# Design review: a nanobody against a MarR family regulator

Target, a DNA-binding MarR family transcriptional regulator from Pseudorhizobium flavum: MPDDVRISGPVMLVLSALGATRNGICGNEILLTTGLDSGSLDPVLTQLERDGWVESDWEDIDPSELERPKRRLYALSDLGRSKTEQLLANLFQFAG

Starting nanobody (VHH): QVQLVESGGGLVQAGGSLRLSCAASGFTSPIVLTWWYRQAPGKEREWVAAILVPNGESWYADSVKGRFTISRDNAKNTVYLQMNSLKPEDTAVYYCNVFTMSRSRGLEIYWGQGTQVTVSA

The two are predicted to dock like this:
């Protein structure tokens, strides 16, 4: 394994989906957006959270009229955003 | 005056082919990733394919794997989605979107307007 998270198709799709939002998105939205199944998504999210690239938190919604469970939202951490941007910038440096 | 323009949609019979284009213009930041998704009436959006523009690495949803091919022409700032062996279930509005690297915020996303694909039995 390389010294950092190795870029693979599933990892890049998850990072891109999370990077595309300003607010967190729930796991089902990630599945829909990426096309991954839950078996492919869960290991990616687990590893990214372990490495500190992804953070998650519960929905901040007004409970006074809501009768459904809050959903867990995922987002890139500051570290994850920085690392993702670095990886993408390196593609341009290599290509040019 | 950034623009993404999808084209190439239309009406086709099952088993037929279409090639969609996603042409980018007016971008001041480099495009790093292009993503197609589709949305049929009453359904949630569905990711279809993605390509890393600088090196051409690509990925596909299981529902289209083996039938669709994503490709790029960096000289024209255009990404293509070749759709073969089309089925009525492929009927949807197809959207392209791109990631750019912006100096101030890193990743930014831009969305296309969509192009209709209709596959008749």
């Amino acid at each position: 394994m390389p010294d950092d998270v190795r870029i693979s198709g599933p990892v890049m799709l998850v990072l891109s989906a999370l990077g595309a939002t300003r607010n967190g998105i729930c796991g089902n939205e990630i599945l829909l957006t990426t096309g991954l199944d839950s078996g492919s998504l869960d290991p990616v999210l687990t590893q990214l959270e372990r490495d500190g690239w992804v953070e998650s938190d519960w929905e901040d919604i007004d409970p006074s009229e809501l009768e459904r469970p809050k959903r867990r939202l995922y987002a890139l951490s500051d570290l994850g955003r920085s690392k993702t941007e670095q990886l993408l910038a390196n593609l341009f440096q290599f290509a040019g | 005056q950034v623009q993404l323009v999808e084209s190439g949609g239309g009406l086709v019979q099952a088993g037929g082919s279409l090639r969609l284009s996603c042409a980018a213009s007016g971008f001041t930041s480099p495009i790093v990733l292009t993503w197609w998704y589709r949305q049929a009436p009453g359904k949630e959006r569905e990711w279809v394919a993605a390509i890393l523009v600088p090196n051409g690495e690509s990925w596909y949803a299981d529902s289209v794997k083996g039938r669709f091919t994503i490709s790029r022409d960096n000289a024209k700032n255009t990404v293509y989605l070749q759709m073969n062996s089309l089925k009525p279930e492929d009927t949807a509005v197809y959207y392209c979107n791109v990631f750019t690297m912006s100096r101030s915020r890193g990743l930014e996303i831009y969305w296309g307007q969509g192009t209709q694909v209709t596959v008749s039995a």

The site spans two target helices, one running through G9 to A20 and the other through R81 to A95. Together they offer a largely nonpolar surface of M12, L13, L88, L91 and F92, with acidic E85 alongside. The nanobody's CDR loops cover these helices, while its framework meets target L32 to G35.

Every structure and binding outcome here is computed, and none is measured. Numbering is sequential along each chain and follows no antibody scheme. Each variant is made from the running best, initially the starting design.

## CDR contacts across the two helices

W59E in CDR2 comes with F99Y in CDR3. The tryptophan lies against target G9, M12 and L13, and the phenylalanine against target S16 and G19. The predicted call is reduced binding, so neither is kept. The variant has no reliable pose to inspect. A carboxylate is plausibly a poor match for that nonpolar patch, though the added hydroxyl at 99 may also contribute.

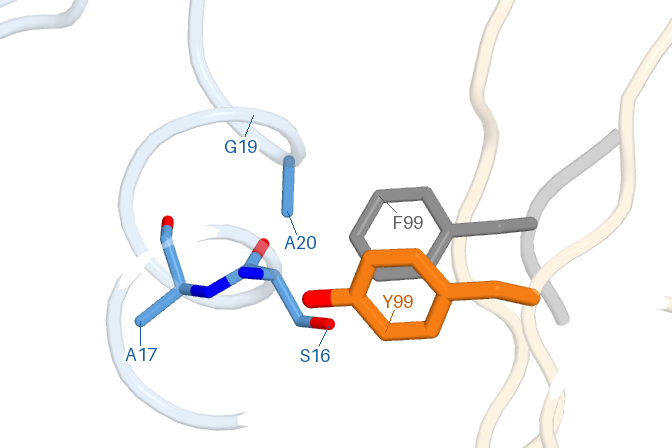
F99Y beside target S16, A17, G19 and A20, with the old side chain gray, the new one orange and target residues blue. The close-ups each come from a single predicted structure, whose polar contacts are dashed; only those that persist from model to model count as bonds in the text.

W59S alone changes the residue covering target G9, M12 and L13. The model returns impaired binding, and the starting design stays. No dependable complex emerges. The likely reason is that serine is too small and polar to replace a broad indole ring lying on the helix.

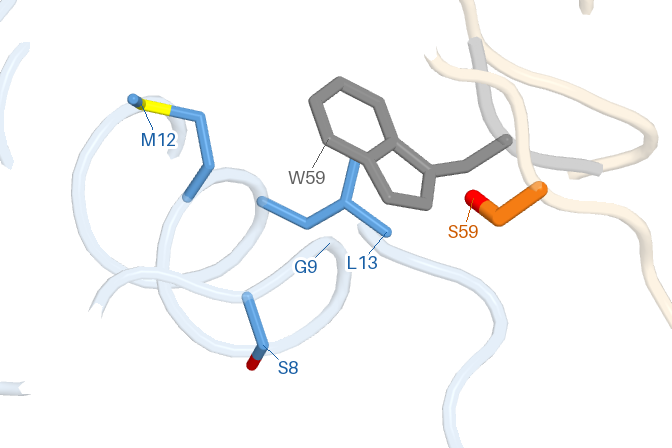
W59S with target S8, G9, M12 and L13.

V32R replaces a CDR1 valine touching target L88 and F92, while F99W enlarges the ring over target S16 and G19. Once both are introduced, the predicted interaction weakens, and they are dropped. The binder's placement is uncertain. Crowding at either position, or a charge against hydrophobic residues, could be responsible.

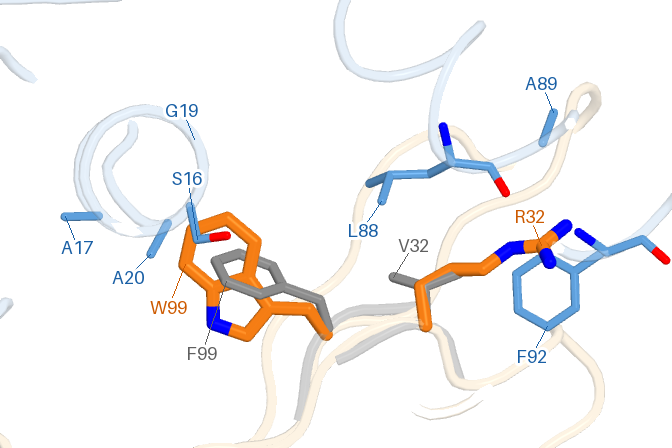
F99W and V32R laid onto the earlier design's pose, near target S16, G19, L88 and F92.

W59T and I109T put threonines in place of the tryptophan on target G9, M12 and L13 and the CDR3 isoleucine on target A20. The expected consequence for complex formation is a loss, leaving the running best unchanged. The model finds no convincing arrangement, perhaps because both substitutions remove nonpolar surface.

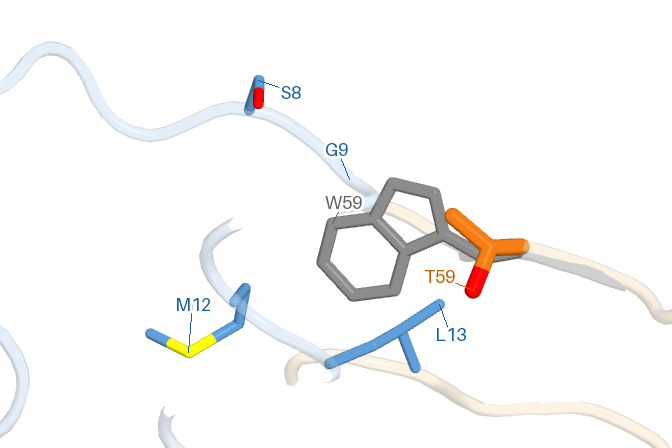
W59T superimposed on the earlier design's pose, with target S8, G9, M12 and L13.

L52F changes only the CDR2 leucine that bridges target M12 and L91. Against the running best, it is predicted to be worse, so leucine stays. Its contacts cannot be assigned with confidence, but a rigid ring may fit between the helices less easily than a smaller aliphatic side chain.

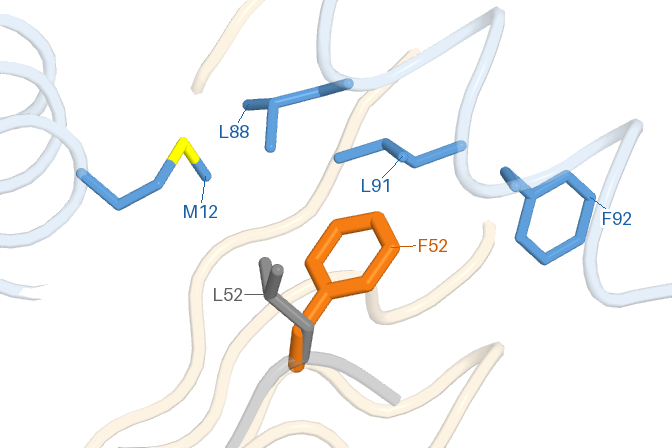
L52F among target M12, L88, L91 and F92.

I31M and W35I alter CDR1, where the isoleucine grazes target F92 and the tryptophan lightly meets target L13, A20 and T33. This variant is predicted to bind more loosely and is set aside. It yields no trustworthy pose, and the faint original contacts do not explain the loss.

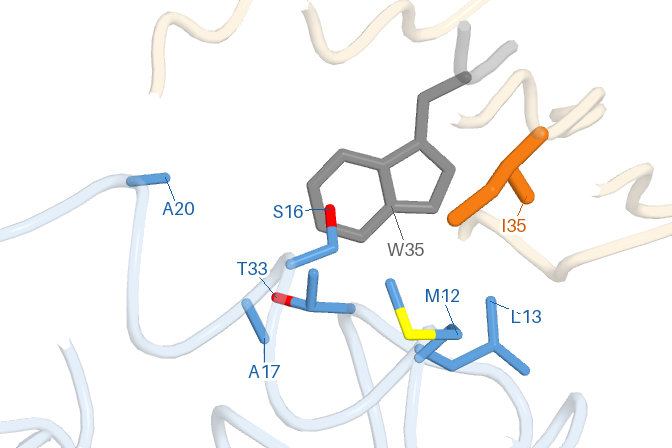
W35I near target L13, S16, A20 and T33.

P54L and W59L put leucines into CDR2, replacing the proline on target L91 and F92 and the tryptophan on target G9, M12 and L13. The prediction is reduced binding, and neither carries forward. The binding geometry is unresolved. Hydrophobicity alone may be insufficient, since leucine supplies neither proline's backbone constraint nor tryptophan's flat face.

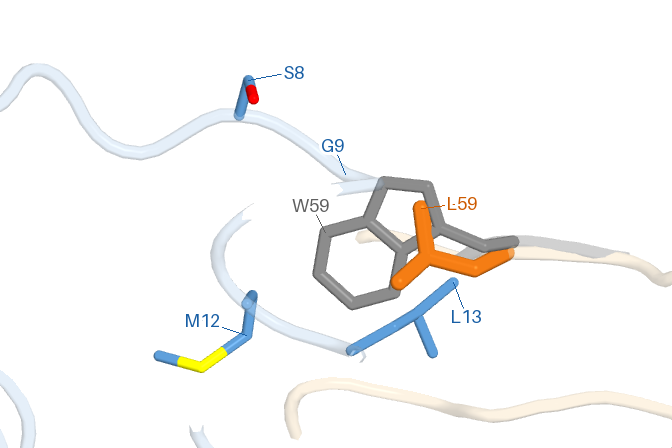
W59L laid onto the earlier design's pose, beside target G9, M12 and L13.

W59Y changes the ring on target G9, M12 and L13, and L107V shortens a CDR3 residue that touches target T84 and makes a backbone hydrogen bond to target E85. Modelled binding is impaired, so the starting design remains. No clear pose results. Both replacements are smaller and may cover their patches less fully.

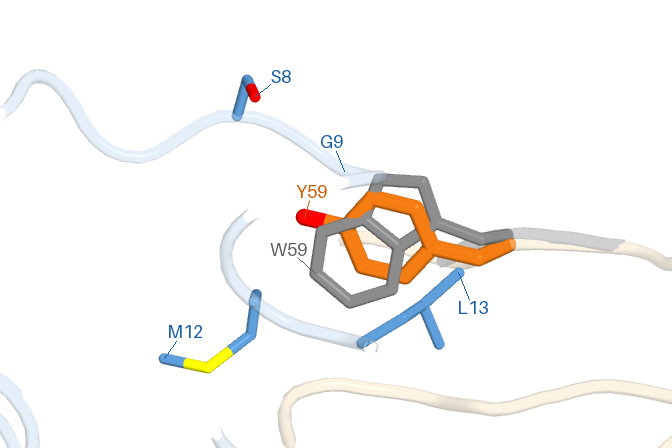
W59Y overlaid on the earlier design's pose, with target S8, G9, M12 and L13.

I31V and W35Y are conservative substitutions of residues in light contact, the first with target F92 and the second with target L13, A20 and T33. With them in place, the computed interaction weakens, and both are discarded. The model cannot place the binder reliably. One of the original residues may support the binder's own shape, but the contacts leave this open.

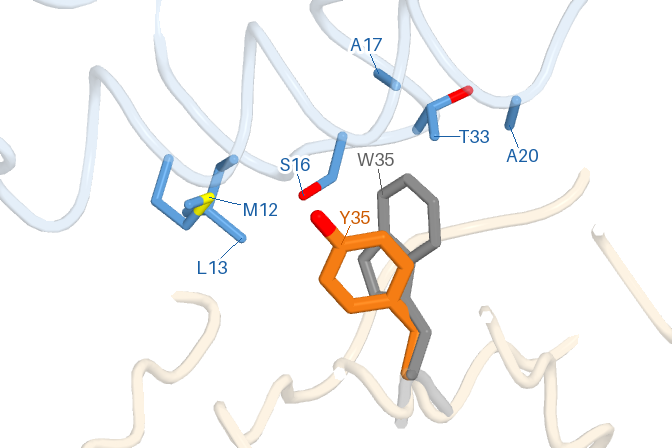
W35Y placed on the earlier design's pose, near target L13, S16, A20 and T33.

L33I alters a binder residue that just brushes target S16, and P54Q replaces the proline against target L91 and F92. The predicted effect on complex formation is a loss, so neither is retained. The pose is again uncertain. A flexible, polar glutamine may suit that hydrophobic patch poorly, although its effect cannot be separated from that of L33I.

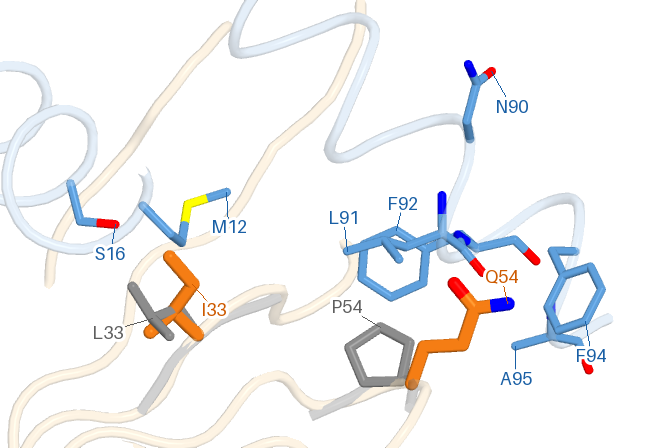
P54Q and L33I laid onto the earlier design's pose, with target M12, S16, L91 and F92.

## The rim around target L91 and F92

P30Y replaces the CDR1 proline resting on target F92. Compared with the running best, it is predicted to be far better, and it becomes the new running best. Tyrosine still meets F92, and the added contacts appear elsewhere. Binder R45 hydrogen-bonds to the backbone of target L32, binder W47 forms a backbone-to-backbone hydrogen bond with target G35, and binder I109 reaches target S16. Releasing proline's constraint, or offering F92 a larger partner, may let the whole nanobody seat better.

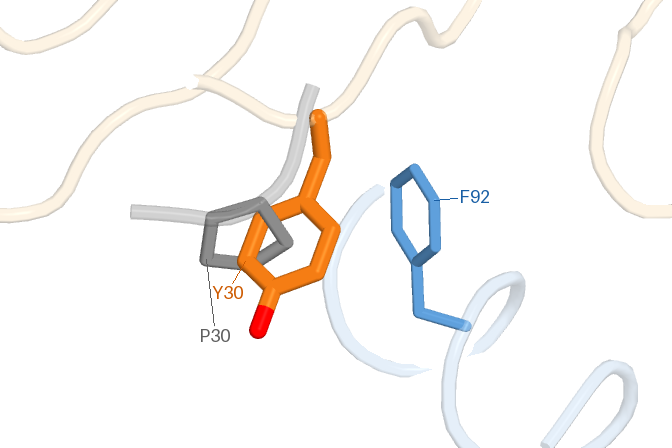
P30Y beside target F92.

N55E, made with P30Y in place, adds a negative charge where CDR2 only skims target L91. The variant is expected to bind more loosely, so asparagine stays. Glutamate makes glancing contact with target A95 instead. It gains no evident charged partner, which may make it costly beside this nonpolar surface.

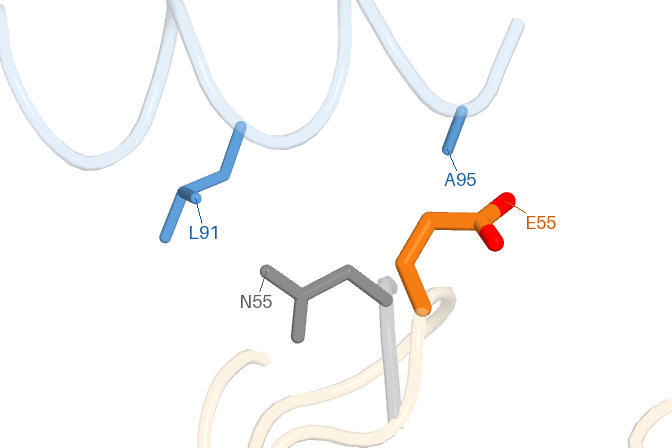
N55E with target L91 and A95.

## The surface from target I7 to A20

W59Y is paired with F99A. In the running best, the tryptophan lies along target I7, S8 and G9, and the phenylalanine spans target S16 and L88. The call is a predicted reduction in binding, and both are dropped. Tyrosine keeps S8 and G9 but loses I7, while alanine scarcely reaches S16. Binder Y37 gains target G35 and binder W47 gains target G9 and P10, but binder W35 and L107 lose their packing on target S16 and E85, respectively. The smaller side chains appear to shift contact toward the framework without compensating for what is lost.

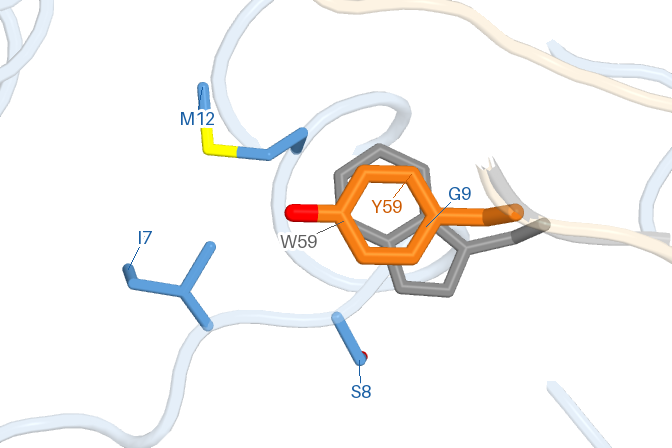
W59Y alongside target I7, S8, G9 and M12.

V32A trims the binder valine on target L88 and F92, and I109L moves the branch point of the side chain on target S16 and A20. The model gives improved binding, and both join P30Y in the running best. Alanine retains L88 and F92, leucine keeps only A20, and binder L33 loses its packing on target L13. These contacts do not explain the gain. An easier steric fit is possible, but neither substitution can be credited alone.

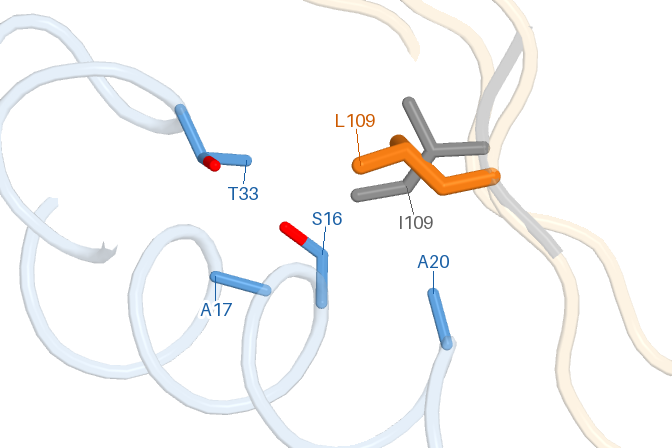
I109L near target S16, A17, A20 and T33.

## The loops along the target's C-terminal helix

Y30R replaces the tyrosine on target F92, and G106F adds a ring at a CDR3 glycine that hardly contacts target E85. Once they are introduced, the predicted interaction strengthens, and both carry forward. Arginine still lies against F92, while the new phenylalanine only grazes target R22. Binder W35 gains target T34 and binder R105 gains target E85, as binder F99 loses target L15. Arginine can suit an aromatic neighbor through its long chain and cationic tip, and replacing glycine may steady CDR3. Either could account for the improvement.

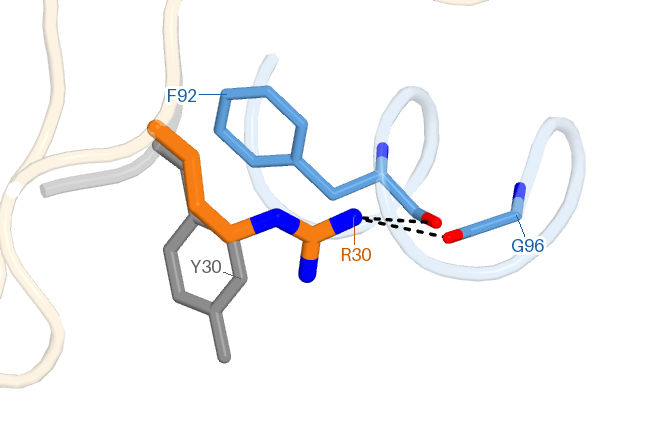
Y30R with target F92 and G96.

L52Y and P54W bring large aromatics into CDR2, where the leucine now touches target L91 and the proline touches target L91 and F92. The computed consequence for complex formation is a large loss, so the running best holds. Tyrosine reaches target M12 and L91, and tryptophan keeps L91 but exchanges F92 for target F94. Binder Y37 gains target G35, while binder N55 loses target L91 and binder W59 loses target I7. The extra bulk probably displaces the loop.

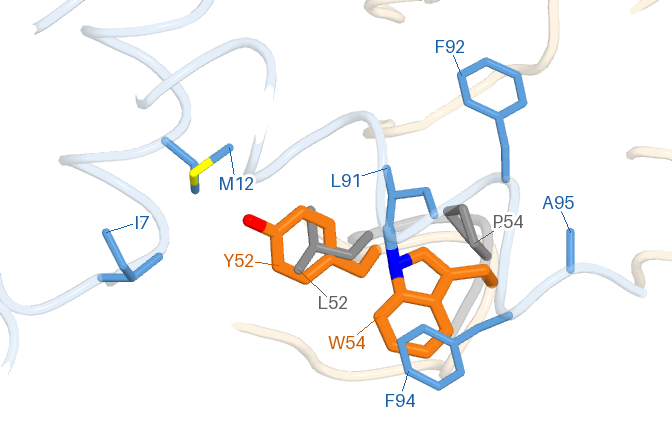
P54W and L52Y among target I7, M12, L91, F92 and F94.

P54R replaces the proline on target L91 and F92, and R105I replaces the CDR3 arginine against target E85. Relative to the running best, the prediction is far worse, and neither is kept. No credible pose remains. Putting a charge by a hydrophobic patch and removing one from beside an acidic residue are both plausible causes.

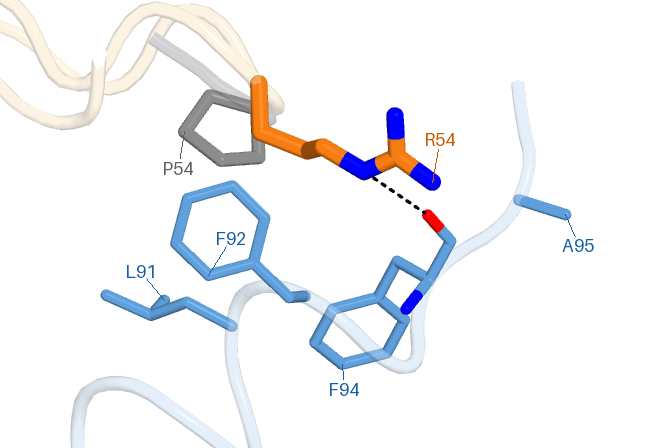
P54R near target L91, F92, F94 and A95.

R30P restores the starting residue at the contact with target F92, and V53T changes a CDR2 valine with no consistent target contact. The variant is predicted to bind far more loosely and is discarded. Proline still touches F92, and threonine finds no steady partner. Binder L107 gains target L88, but binder W35, F99 and M101 lose target S16, L88 and E85, respectively. Together with P30Y, this suggests that proline at 30 compromises seating across the interface, though V53T may share the blame.

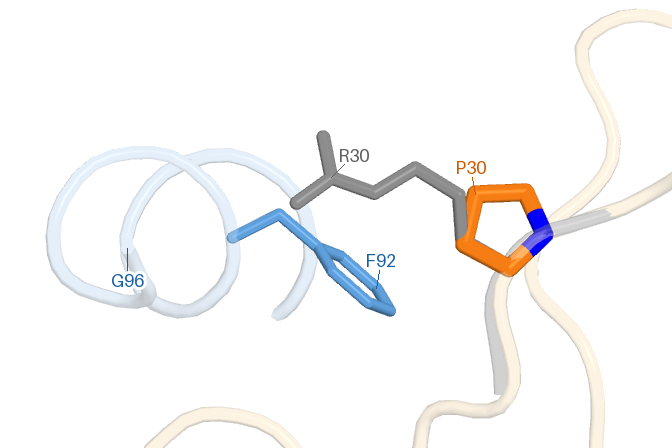
R30P beside target F92 and G96.

R30L changes the arginine on target F92, while L107W enlarges the leucine now lying on target G19 and E85. The predicted verdict is reduced binding, and the running best stands. The new leucine keeps F92, and tryptophan spreads over target G19, L76, R81, T84, E85 and L88. However, binder A32 loses target L88 and binder M101 loses target A89. The indole may gain its footprint at its neighbors' expense, or leucine may serve less well than arginine at 30.

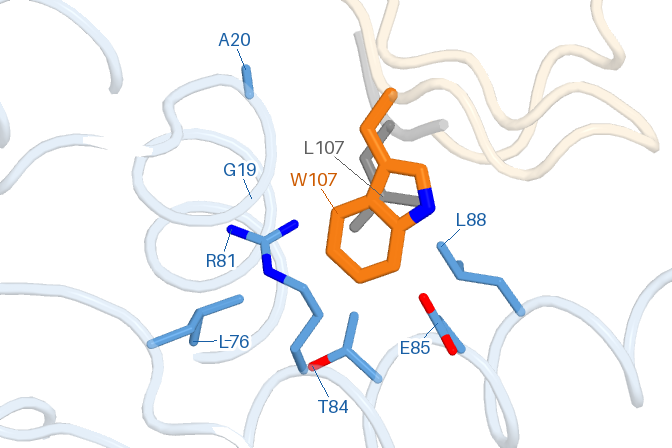
L107W among target G19, L76, R81, T84, E85 and L88.

## The interface as a whole

The best design overall carries P30R, V32A, G106F and I109L relative to the start. It is predicted to bind far better than the starting nanobody, and its interface is modelled with confidence.

Final sequence: QVQLVESGGGLVQAGGSLRLSCAASGFTSRIALTWWYRQAPGKEREWVAAILVPNGESWYADSVKGRFTISRDNAKNTVYLQMNSLKPEDTAVYYCNVFTMSRSRFLELYWGQGTQVTVSA

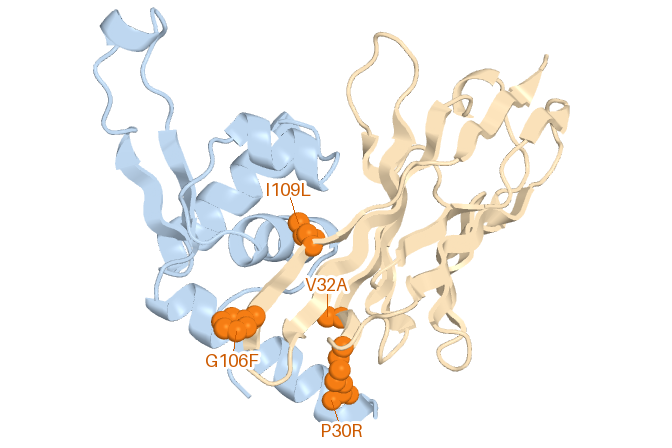
The whole final complex, with the target pale blue, the binder pale orange and side chains that differ from the start as orange spheres.

The predictions favor broad aromatic coverage of the target's first helix and the loop leading into it. Binder W59 covers target I7 to G9 and M12, binder W35 meets target L13 and S16, and binder F99 bridges target S16 and L88. Every variant replacing one of these fares worse, although only position 59 is tested alone. Beside them, binder R45, N97, W35 and W47 hydrogen-bond to the backbone of target L32, T33, T34 and G35, respectively, an arrangement that looks worth preserving.

Around target L88, L91 and F92, the predictions favor compact nonpolar side chains, as in binder A32, L52 and P54, with arginine or tyrosine at 30. Replacing proline there is the clearest gain attributable to one substitution. In CDR3, M101, L107 and L109 supply aliphatic packing, and R105 offers a positive charge beside target E85.

The predictions argue against proline at binder position 30, a smaller residue at 59, an aromatic at 52 and glutamate at 55. They also disfavor replacing P54, though that evidence comes entirely from paired substitutions. A larger local footprint is no assurance of better predicted binding, so a substitution is best judged by how the rest of the nanobody sits across both helices.